# Tuning an antibody Fv against a DUF4440 domain protein

Target, a DUF4440 domain-containing protein from Gemmatimonadota: MNLVTGNKTYVPALIALLAFSVSLPGTGTAQDDIERAVENAQRSWLDHDMAALVSGSDTVRLRIPGIAPSASLRPGQAARLLEQYVRPTQELSFQVSSLRELSDDHVYAEMVRVYVVKGTDQQREETVLLGFRKIGGRWSLREVRVTP

Starting Fv: VH: QVQLVQSGAEVKKPGSSVKVSCKASGGTFINRAIGWVRQAPGQGLEWVGSVYPNANKPNYARKFQGRVTITADKSSNIAYMELTSLRFEDTAVYYCARMERAVTEIIGRKPGPFLGVWGQGTTVTVSS VL: QSALTQPPSASGSPGQSVTISCTGTYNDVRRYNSVSWYQQHAGKVPKLMIFEDSKRPSGVPDRFSGSKSGNTASLTVSGLQAEDEADYYCSSYDSSLSSFVFGGGTKLTVL

Predicted complex (target, then binder):
Amino acid sequence: MNLVTGNKTYVPALIALLAFSVSLPGTGTAQDDIERAVENAQRSWLDHDMAALVSGSDTVRLRIPGIAPSASLRPGQAARLLEQYVRPTQELSFQVSSLRELSDDHVYAEMVRVYVVKGTDQQREETVLLGFRKIGGRWSLREVRVTP
Amino acid sequence: QVQLVQSGAEVKKPGSSVKVSCKASGGTFINRAIGWVRQAPGQGLEWVGSVYPNANKPNYARKFQGRVTITADKSSNIAYMELTSLRFEDTAVYYCARMERAVTEIIGRKPGPFLGVWGQGTTVTVSS
Amino acid sequence: QSALTQPPSASGSPGQSVTISCTGTYNDVRRYNSVSWYQQHAGKVPKLMIFEDSKRPSGVPDRFSGSKSGNTASLTVSGLQAEDEADYYCSSYDSSLSSFVFGGGTKLTVL
Repeated sequence: MNLVTGNKTYVPALIALLAFSVSLPGTGTAQDDIERAVENAQRSWLDHDMAALVSGSDTVRLRIPGIAPSASLRPGQAARLLEQYVRPTQELSFQVSSLRELSDDHVYAEMVRVYVVKGTDQQREETVLLGFRKIGGRWSLREVRVTP
Repeated sequence: QVQLVQSGAEVKKPGSSVKVSCKASGGTFINRAIGWVRQAPGQGLEWVGSVYPNANKPNYARKFQGRVTITADKSSNIAYMELTSLRFEDTAVYYCARMERAVTEIIGRKPGPFLGVWGQGTTVTVSS
Repeated sequence: QSALTQPPSASGSPGQSVTISCTGTYNDVRRYNSVSWYQQHAGKVPKLMIFEDSKRPSGVPDRFSGSKSGNTASLTVSGLQAEDEADYYCSSYDSSLSSFVFGGGTKLTVL
């Protein structure tokens, strides 16, 4: 990010652009690096496209309000439950706030979700934790946890 | 890399309205709110409101509720602020700014937003 | 409903350190209470100097430092230079109002 002023010479050092909306080239089923996986998750969540969110995953563990604790779900089941969870809301923003690499094949991305409850003017924020695993050279979403 | 470029100065009569534009270039628009801050001559910074371009959802400071409309056009990367029923005390420089959020490596840390990129300002003068 | 209180003025001689305080109300201290600081030279646009209480954007000299303890944030300008003469604003985001709150500003004079 560059800051521009009408002042004398300033060089906007890049603010460490730790909050970003990056569009990566390439579409498709494989996610080759964690940044692309997180960006795809952001886009899927903003569009309420939960099938895309869990695309390429074998199993997904959910911990969201209104769902009984359970073992890992198949992607289609996880998508339906996530769609039901987000259906009464309209997304405003879904930005990464923390990125923690536990190992070269295991990353958690913590997202700040800003949304509005449909039929109201109530803007709310919650934290969504996304657990990613690298399997066969591809990052797959394996966990979604919501912390109100 | 992101720049915000605002529309030019306006001279308006009391009771009329003004619409200021803010175009984002050099980056994506959709996932960040655009805020509006004004500064009357010799005064401090005052929050007017914001819009989330995704869903075109505004928030307005209480003082401006009912007189301000803030919108965004995702396809053109332009945000707008319209202020109606202008009074002489609405004379100010109006800035747009993009809300940013830092990213950490610490799970559970919730960085707060800040205003990282500012437009050059638009002077609105209300006089008879 | 937040208020951020700053002293209206501060001053120092070249080479000295000056600290500007920013004190918030207790009601909003627990929610996204990170503080940012903006420098504004006369007739110019505000410039981000500090975010997340103490972090500097690239290009901001390290003689600008920020801290926060309890409800009070501080901006310290060490090695004061003539070009540091400006207005300084603290700001924080109030999530209950979905709005930024600004302090009243501090005019820093370099003697």

The site centred on the target's strands around Gln90 to Arg100, Glu110 to Val116 and Gln123 to Leu129, plus helical Leu46. Numbering runs sequentially along each chain, and residues without a VH or VL label are the target's. Every structure and binding outcome here was computed, and none was measured.

## 1. VH valine 103 to leucine

VH Val103, in CDR-H3, sat against Leu18, Val96, Ser97 and Ser98. So here's the deal with leucine: it was predicted to bind far worse than the starting design. No reliable pose emerged, suggesting the longer side chain didn't fit.

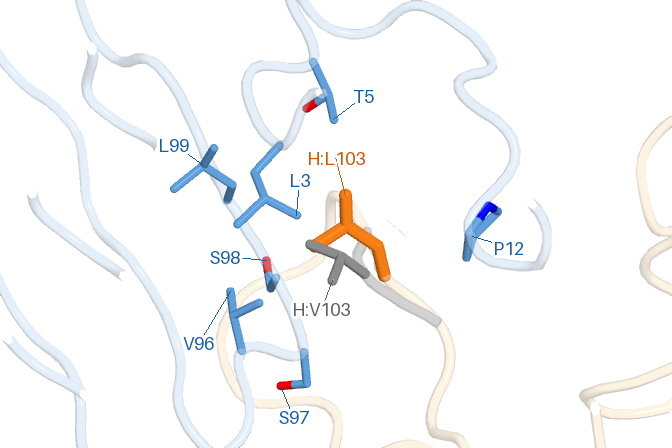
VH valine 103 to leucine near Val96, Ser97 and Ser98, with the old side chain gray, the new one orange and target residues blue. Each close-up shows one of several predicted models, with close polar atoms joined by dashes; the text counts only contacts that most of the models share.

## 2. VL tyrosine 32 to phenylalanine

VL Tyr32, in CDR-L1, lay against Glu125 and hydrogen-bonded to it. I'd call this change neutral for predicted binding, so the starting design remained the current lead. The pose shifted and the ring, lacking its hydroxyl, lost steady contact. That bond was apparently dispensable.

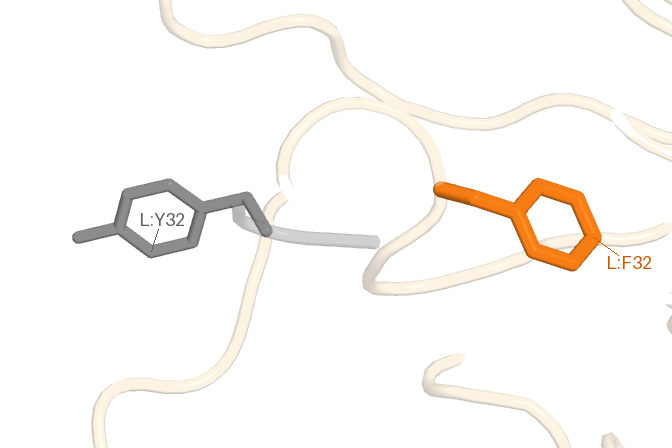
VL tyrosine 32 to phenylalanine, with the old binder laid onto the new pose and no target residue close enough to draw.

## 3. VH alanine 55 to threonine

VH Ala55, in CDR-H2, rested on Gln90. The threonine variant badly underperformed the current lead in predicted binding. Its placement was uncertain; a branched side chain may have crowded a spot suited to a methyl group.

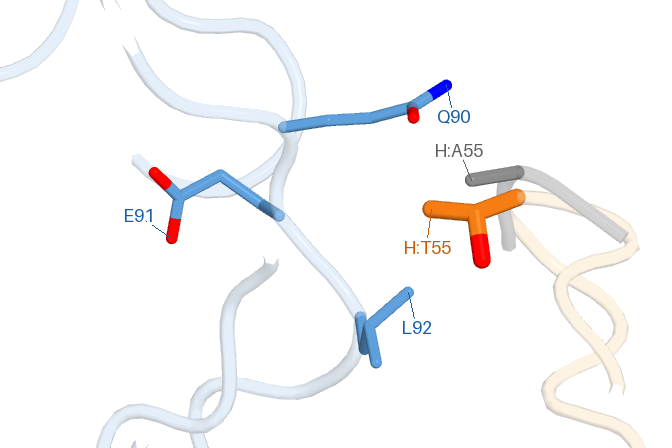
VH alanine 55 to threonine, laid onto the earlier pose beside Gln90, Glu91 and Leu92.

## 4. VH arginine 109 to asparagine, VL proline 57 to leucine

VH Arg109 grazed Ser97, Ser98 and Glu110, while VL Pro57 had no lasting contact. Following both changes, the Fv was expected to bind about as strongly as before, and neither was kept. Both positions stayed peripheral. In a shifted pose, VH Val103 gained Ile15 while VH Asn31 lost its hydrogen bonds to Ser93, possibly an even trade.

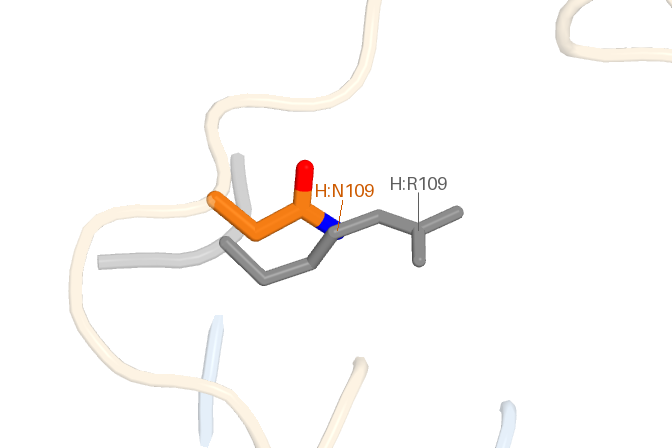
VH arginine 109 to asparagine, with no target residue close enough to draw.

## 5. VH lysine 110 to histidine, VL serine 58 to valine

VH Lys110 brushed Thr127, and VL Ser58 brushed Leu14. The pair likely made the Fv a much looser binder in the model. With no trustworthy pose and such faint original contacts, I couldn't blame either change individually.

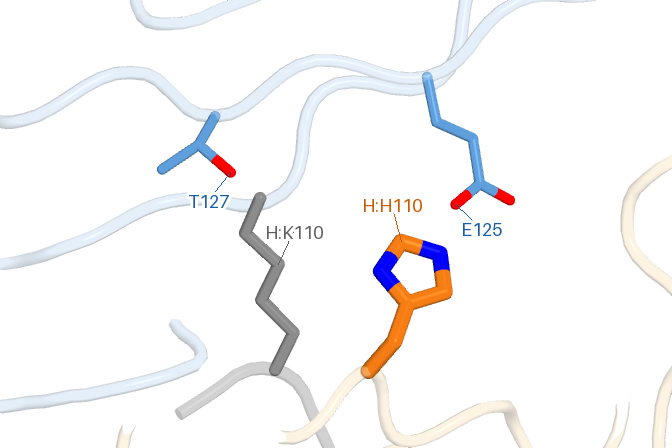
VH lysine 110 to histidine, laid onto the earlier pose near Glu125 and Thr127.

## 6. VH glutamate 105 to leucine

VH Glu105 made only glancing contact with Leu99 and Arg100. With leucine, predicted binding deteriorated sharply, and the complex couldn't be placed reliably. Perhaps the negative charge near Arg100 mattered, though no salt bridge had been seen.

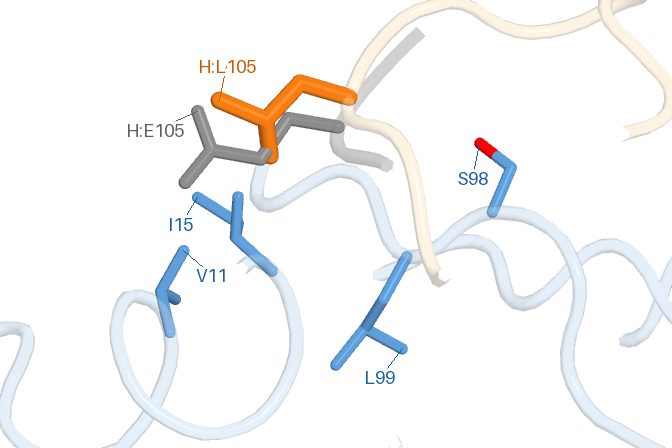
VH glutamate 105 to leucine near Val11, Ile15, Ser98 and Leu99.

## 7. VH glutamate 100 to aspartate

VH Glu100, near the base of CDR-H3, had no consistent target contact. Here's the deal with aspartate: it was predicted to bind better, and became the current lead. The pose moved and VH Asp100 just reached Gln95, too little to explain the gain. The shorter acid may have suited the loop's shape.

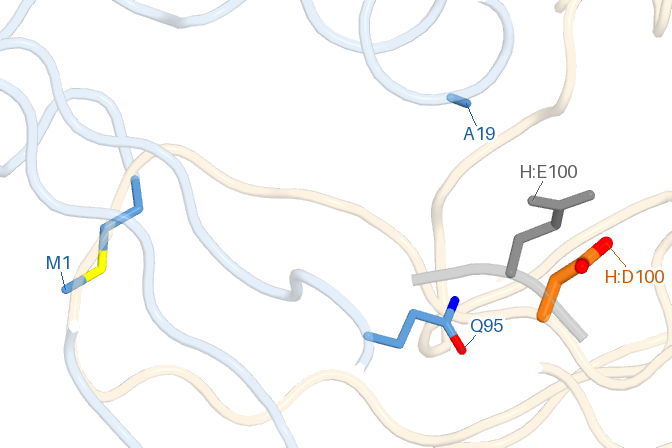
VH glutamate 100 to aspartate near Met1, Ala19 and Gln95.

## 8. VH proline 111 to tyrosine

In the current lead, VH Pro111 lightly touched Ser97. I'd call tyrosine a heavy loser for predicted binding. No dependable pose was found. Proline restricts the backbone, so the change may have loosened CDR-H3 while adding awkward bulk.

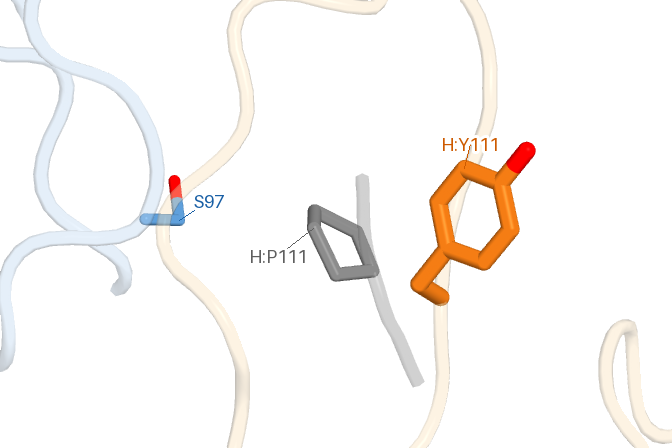
VH proline 111 to tyrosine, laid onto the earlier pose beside Ser97.

## 9. VH asparagine 54 to histidine

VH Asn54, in CDR-H2, hydrogen-bonded to the Glu91 backbone and leaned on Leu92. The histidine variant underperformed the current lead in modelled binding. In a shifted pose, the ring touched Leu46 and Glu91 but bonded to the Leu46 backbone instead, and VH Asn31 gained a bond to Gln95. These apparently didn't replace the original link to the strand.

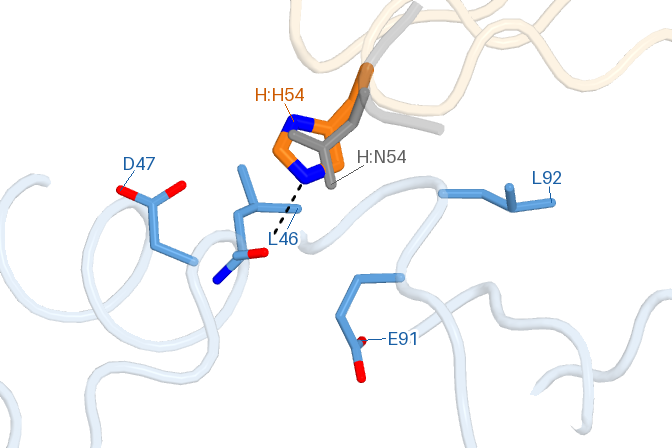
VH asparagine 54 to histidine among Leu46, Asp47, Glu91 and Leu92.

## 10. VH lysine 57 to tyrosine, VL lysine 55 to glutamine

VH Lys57 lay across Leu92 and Val116, while VL Lys55 had no regular target contact. Following these changes, the Fv was predicted to bind more strongly, and both were carried forward. VH Tyr57 covered the same residues, VL Gln55 stayed uninvolved, and a pose shift brought VH Asn54 against Leu46. An aromatic ring plausibly suited that hydrophobic patch better than lysine, but neither change was tested alone.

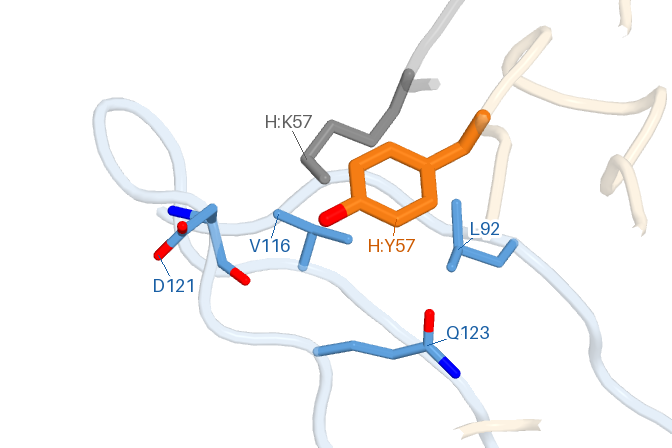
VH lysine 57 to tyrosine near Leu92, Val116, Asp121 and Gln123.

## 11. VH arginine 32 to asparagine

VH Arg32, in CDR-H1, pressed against Ile15 and Gln95. Asparagine likely made a tighter binder by the prediction, and this variant became the current lead. VH Asn32 only skimmed Gln95, but VH Arg101 and the VH Asn31 backbone now hydrogen-bonded to it, the latter giving up Ser93. VH Pro111 also settled onto Ser97. Removing the long side chain probably let its neighbours engage the strand.

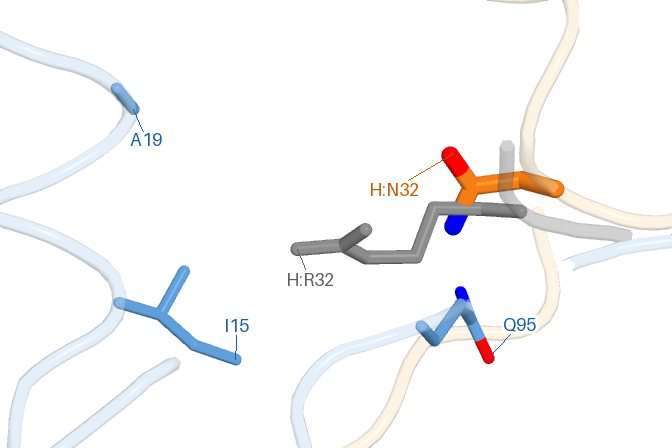
VH arginine 32 to asparagine near Ile15, Ala19 and Gln95.

## 12. VH glycine 108 to arginine, VH proline 111 to histidine

The VH Gly108 backbone hydrogen-bonded to Glu110, and VH Pro111 sat on Ser97. Computed binding deteriorated steeply versus the current lead. The pose shifted, neither new residue held contact, and VH Ile107 left Arg100 and Glu110, although VH Arg101 gained a salt bridge to Glu125. Either change could have distorted the loop, and replacing this proline had already fared badly alone.

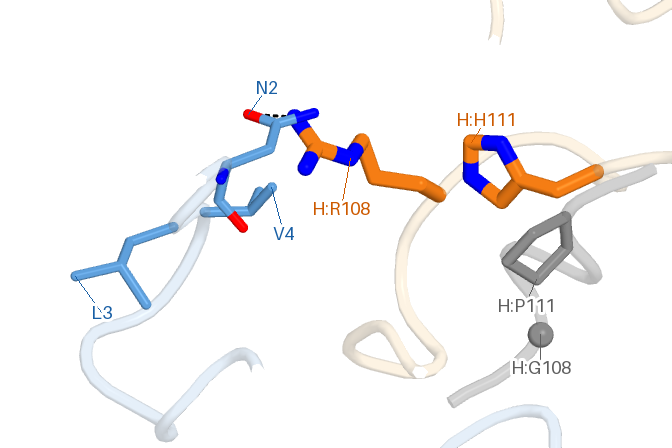
VH glycine 108 to arginine and proline 111 to histidine near Asn2, Leu3 and Val4, with the old binder laid onto the new pose.

## 13. VH tyrosine 52 to tryptophan, VH valine 103 to glutamine

VH Tyr52 covered Leu92, Ser93 and Val114, while VH Val103 nestled against Leu14, Val96 and Ser98. The deal with this variant was that it was predicted to bind far worse. VH Trp52 kept its partners and added a hydrogen bond to Gln123, and VH Gln103 touched Val96 and Ser97. In the shifted pose, VH Asn31 returned to Ser93 and VH Arg101 paired with Glu125, both abandoning Gln95, while VH Thr104 lost its backbone bond to Leu99. Given the leucine result, I suspected VH position 103, without being able to clear the tryptophan.

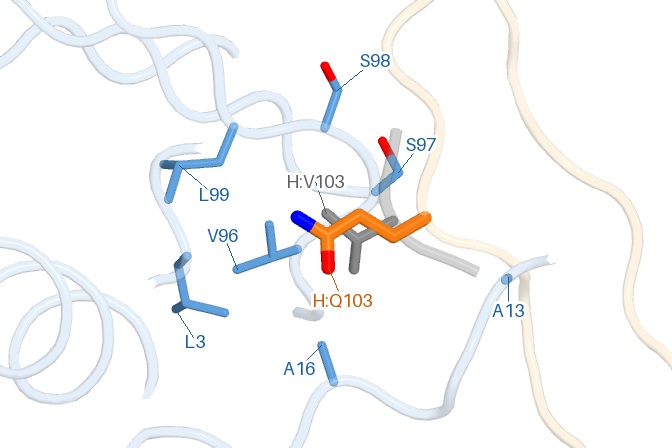
VH valine 103 to glutamine near Val96, Ser97, Ser98 and Leu99.

## 14. VH methionine 99 to phenylalanine, VL tyrosine 32 to asparagine

VH Met99 grazed Gln95, and VL Tyr32 still touched and bonded to Glu125. I'd call this pair a loser for predicted binding. Neither replacement kept contact, and VH Pro111 slipped off Ser97 as the pose moved. Losing Glu125 had been tolerated earlier, so the cost may have come from bulk at VH 99 or from removing the ring at VL 32.

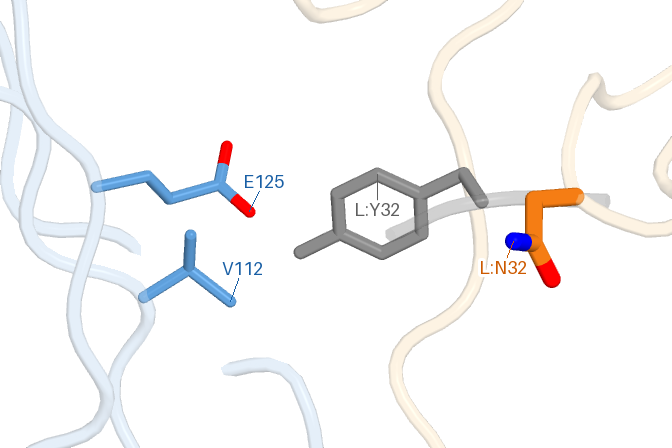
VL tyrosine 32 to asparagine near Val112 and Glu125.

## 15. VH asparagine 54 to aspartate

VH Asn54 now rested on Leu46 and still bonded to the Glu91 backbone. The aspartate variant underperformed the current lead in predicted binding. It only brushed Leu46, and the shifted pose cost VH Arg101 its bond to Gln95, while VH Val103 reached Tyr10 and VH Glu105 reached Lys8. As with histidine, losing the Glu91 bond seemed the likely problem. Aspartate lacks asparagine's hydrogen-bond donor and may also have been repelled by the glutamate.

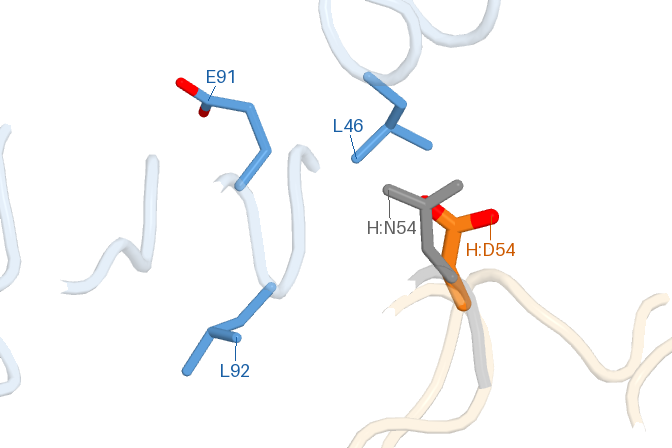
VH asparagine 54 to aspartate beside Leu46, Glu91 and Leu92.

## 16. VH phenylalanine 114 to glycine

VH Phe114, late in CDR-H3, made no persistent target contact. Following the change to glycine, the Fv was expected to bind much more weakly. Glycine made no steady contact either, but the pose shifted and VH Arg101 again paired with Glu125. The ring had probably supported the loop from within the Fv.

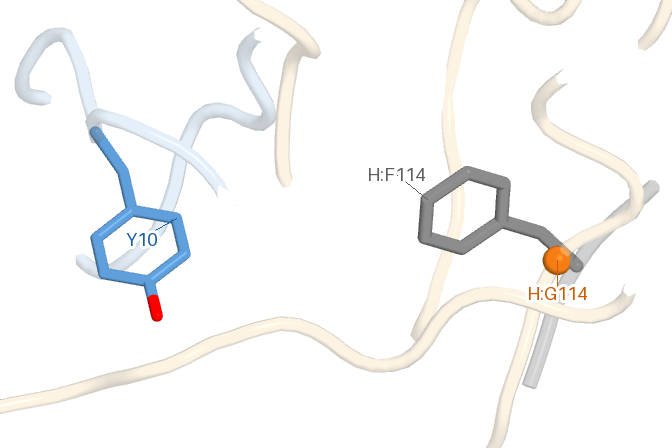
VH phenylalanine 114 to glycine near Tyr10.

## The final design

Variant 11 was the best overall, with a confidently modelled interface and far better predicted binding than the start. It carried VH Asn32, VH Tyr57, VH Asp100 and VL Gln55.

Final Fv: VH: QVQLVQSGAEVKKPGSSVKVSCKASGGTFINNAIGWVRQAPGQGLEWVGSVYPNANYPNYARKFQGRVTITADKSSNIAYMELTSLRFEDTAVYYCARMDRAVTEIIGRKPGPFLGVWGQGTTVTVSS VL: QSALTQPPSASGSPGQSVTISCTGTYNDVRRYNSVSWYQQHAGKVPKLMIFEDSQRPSGVPDRFSGSKSGNTASLTVSGLQAEDEADYYCSSYDSSLSSFVFGGGTKLTVL

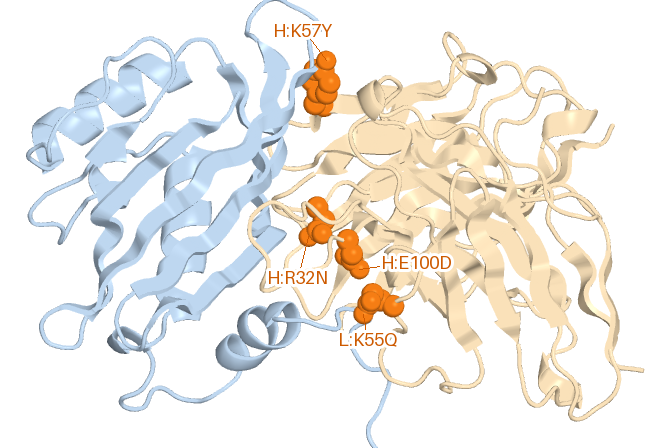
The final complex, with the target pale blue, the binder pale orange and side chains that differ from the start as orange spheres.

## What this target wants

The predictions favored a binder that follows the strand from Gln90 to Arg100. At one end, they favored small VH Ala55 on Gln90, a neutral amide at VH 54 for the Glu91 backbone, and tyrosines at VH 52 and 57 over Leu92, Val114 and Val116. In the middle, a shorter side chain at VH 32 appeared to let VH Asn31 and VH Arg101 bond to Gln95.

At the other end, they favored compact VH Val103, backbone bonds from VH Thr104, Ile106 and Gly108 to Ser97, Ser98, Leu99 and Glu110, and hydrophobic VH Ile107 on Arg100, Glu110 and Leu129. VH Asp100, Glu105, Pro111 and Phe114 were preferred despite modest or absent contact.

The predictions disfavored extra bulk at VH 55, 103 and 111, histidine or aspartate at VH 54, and stripping the ring from VH 114. They gave little reason to chase Glu125: its hydrogen bond from VL Tyr32 looked expendable, and its salt bridge with VH Arg101 appeared only in variants predicted to bind far worse.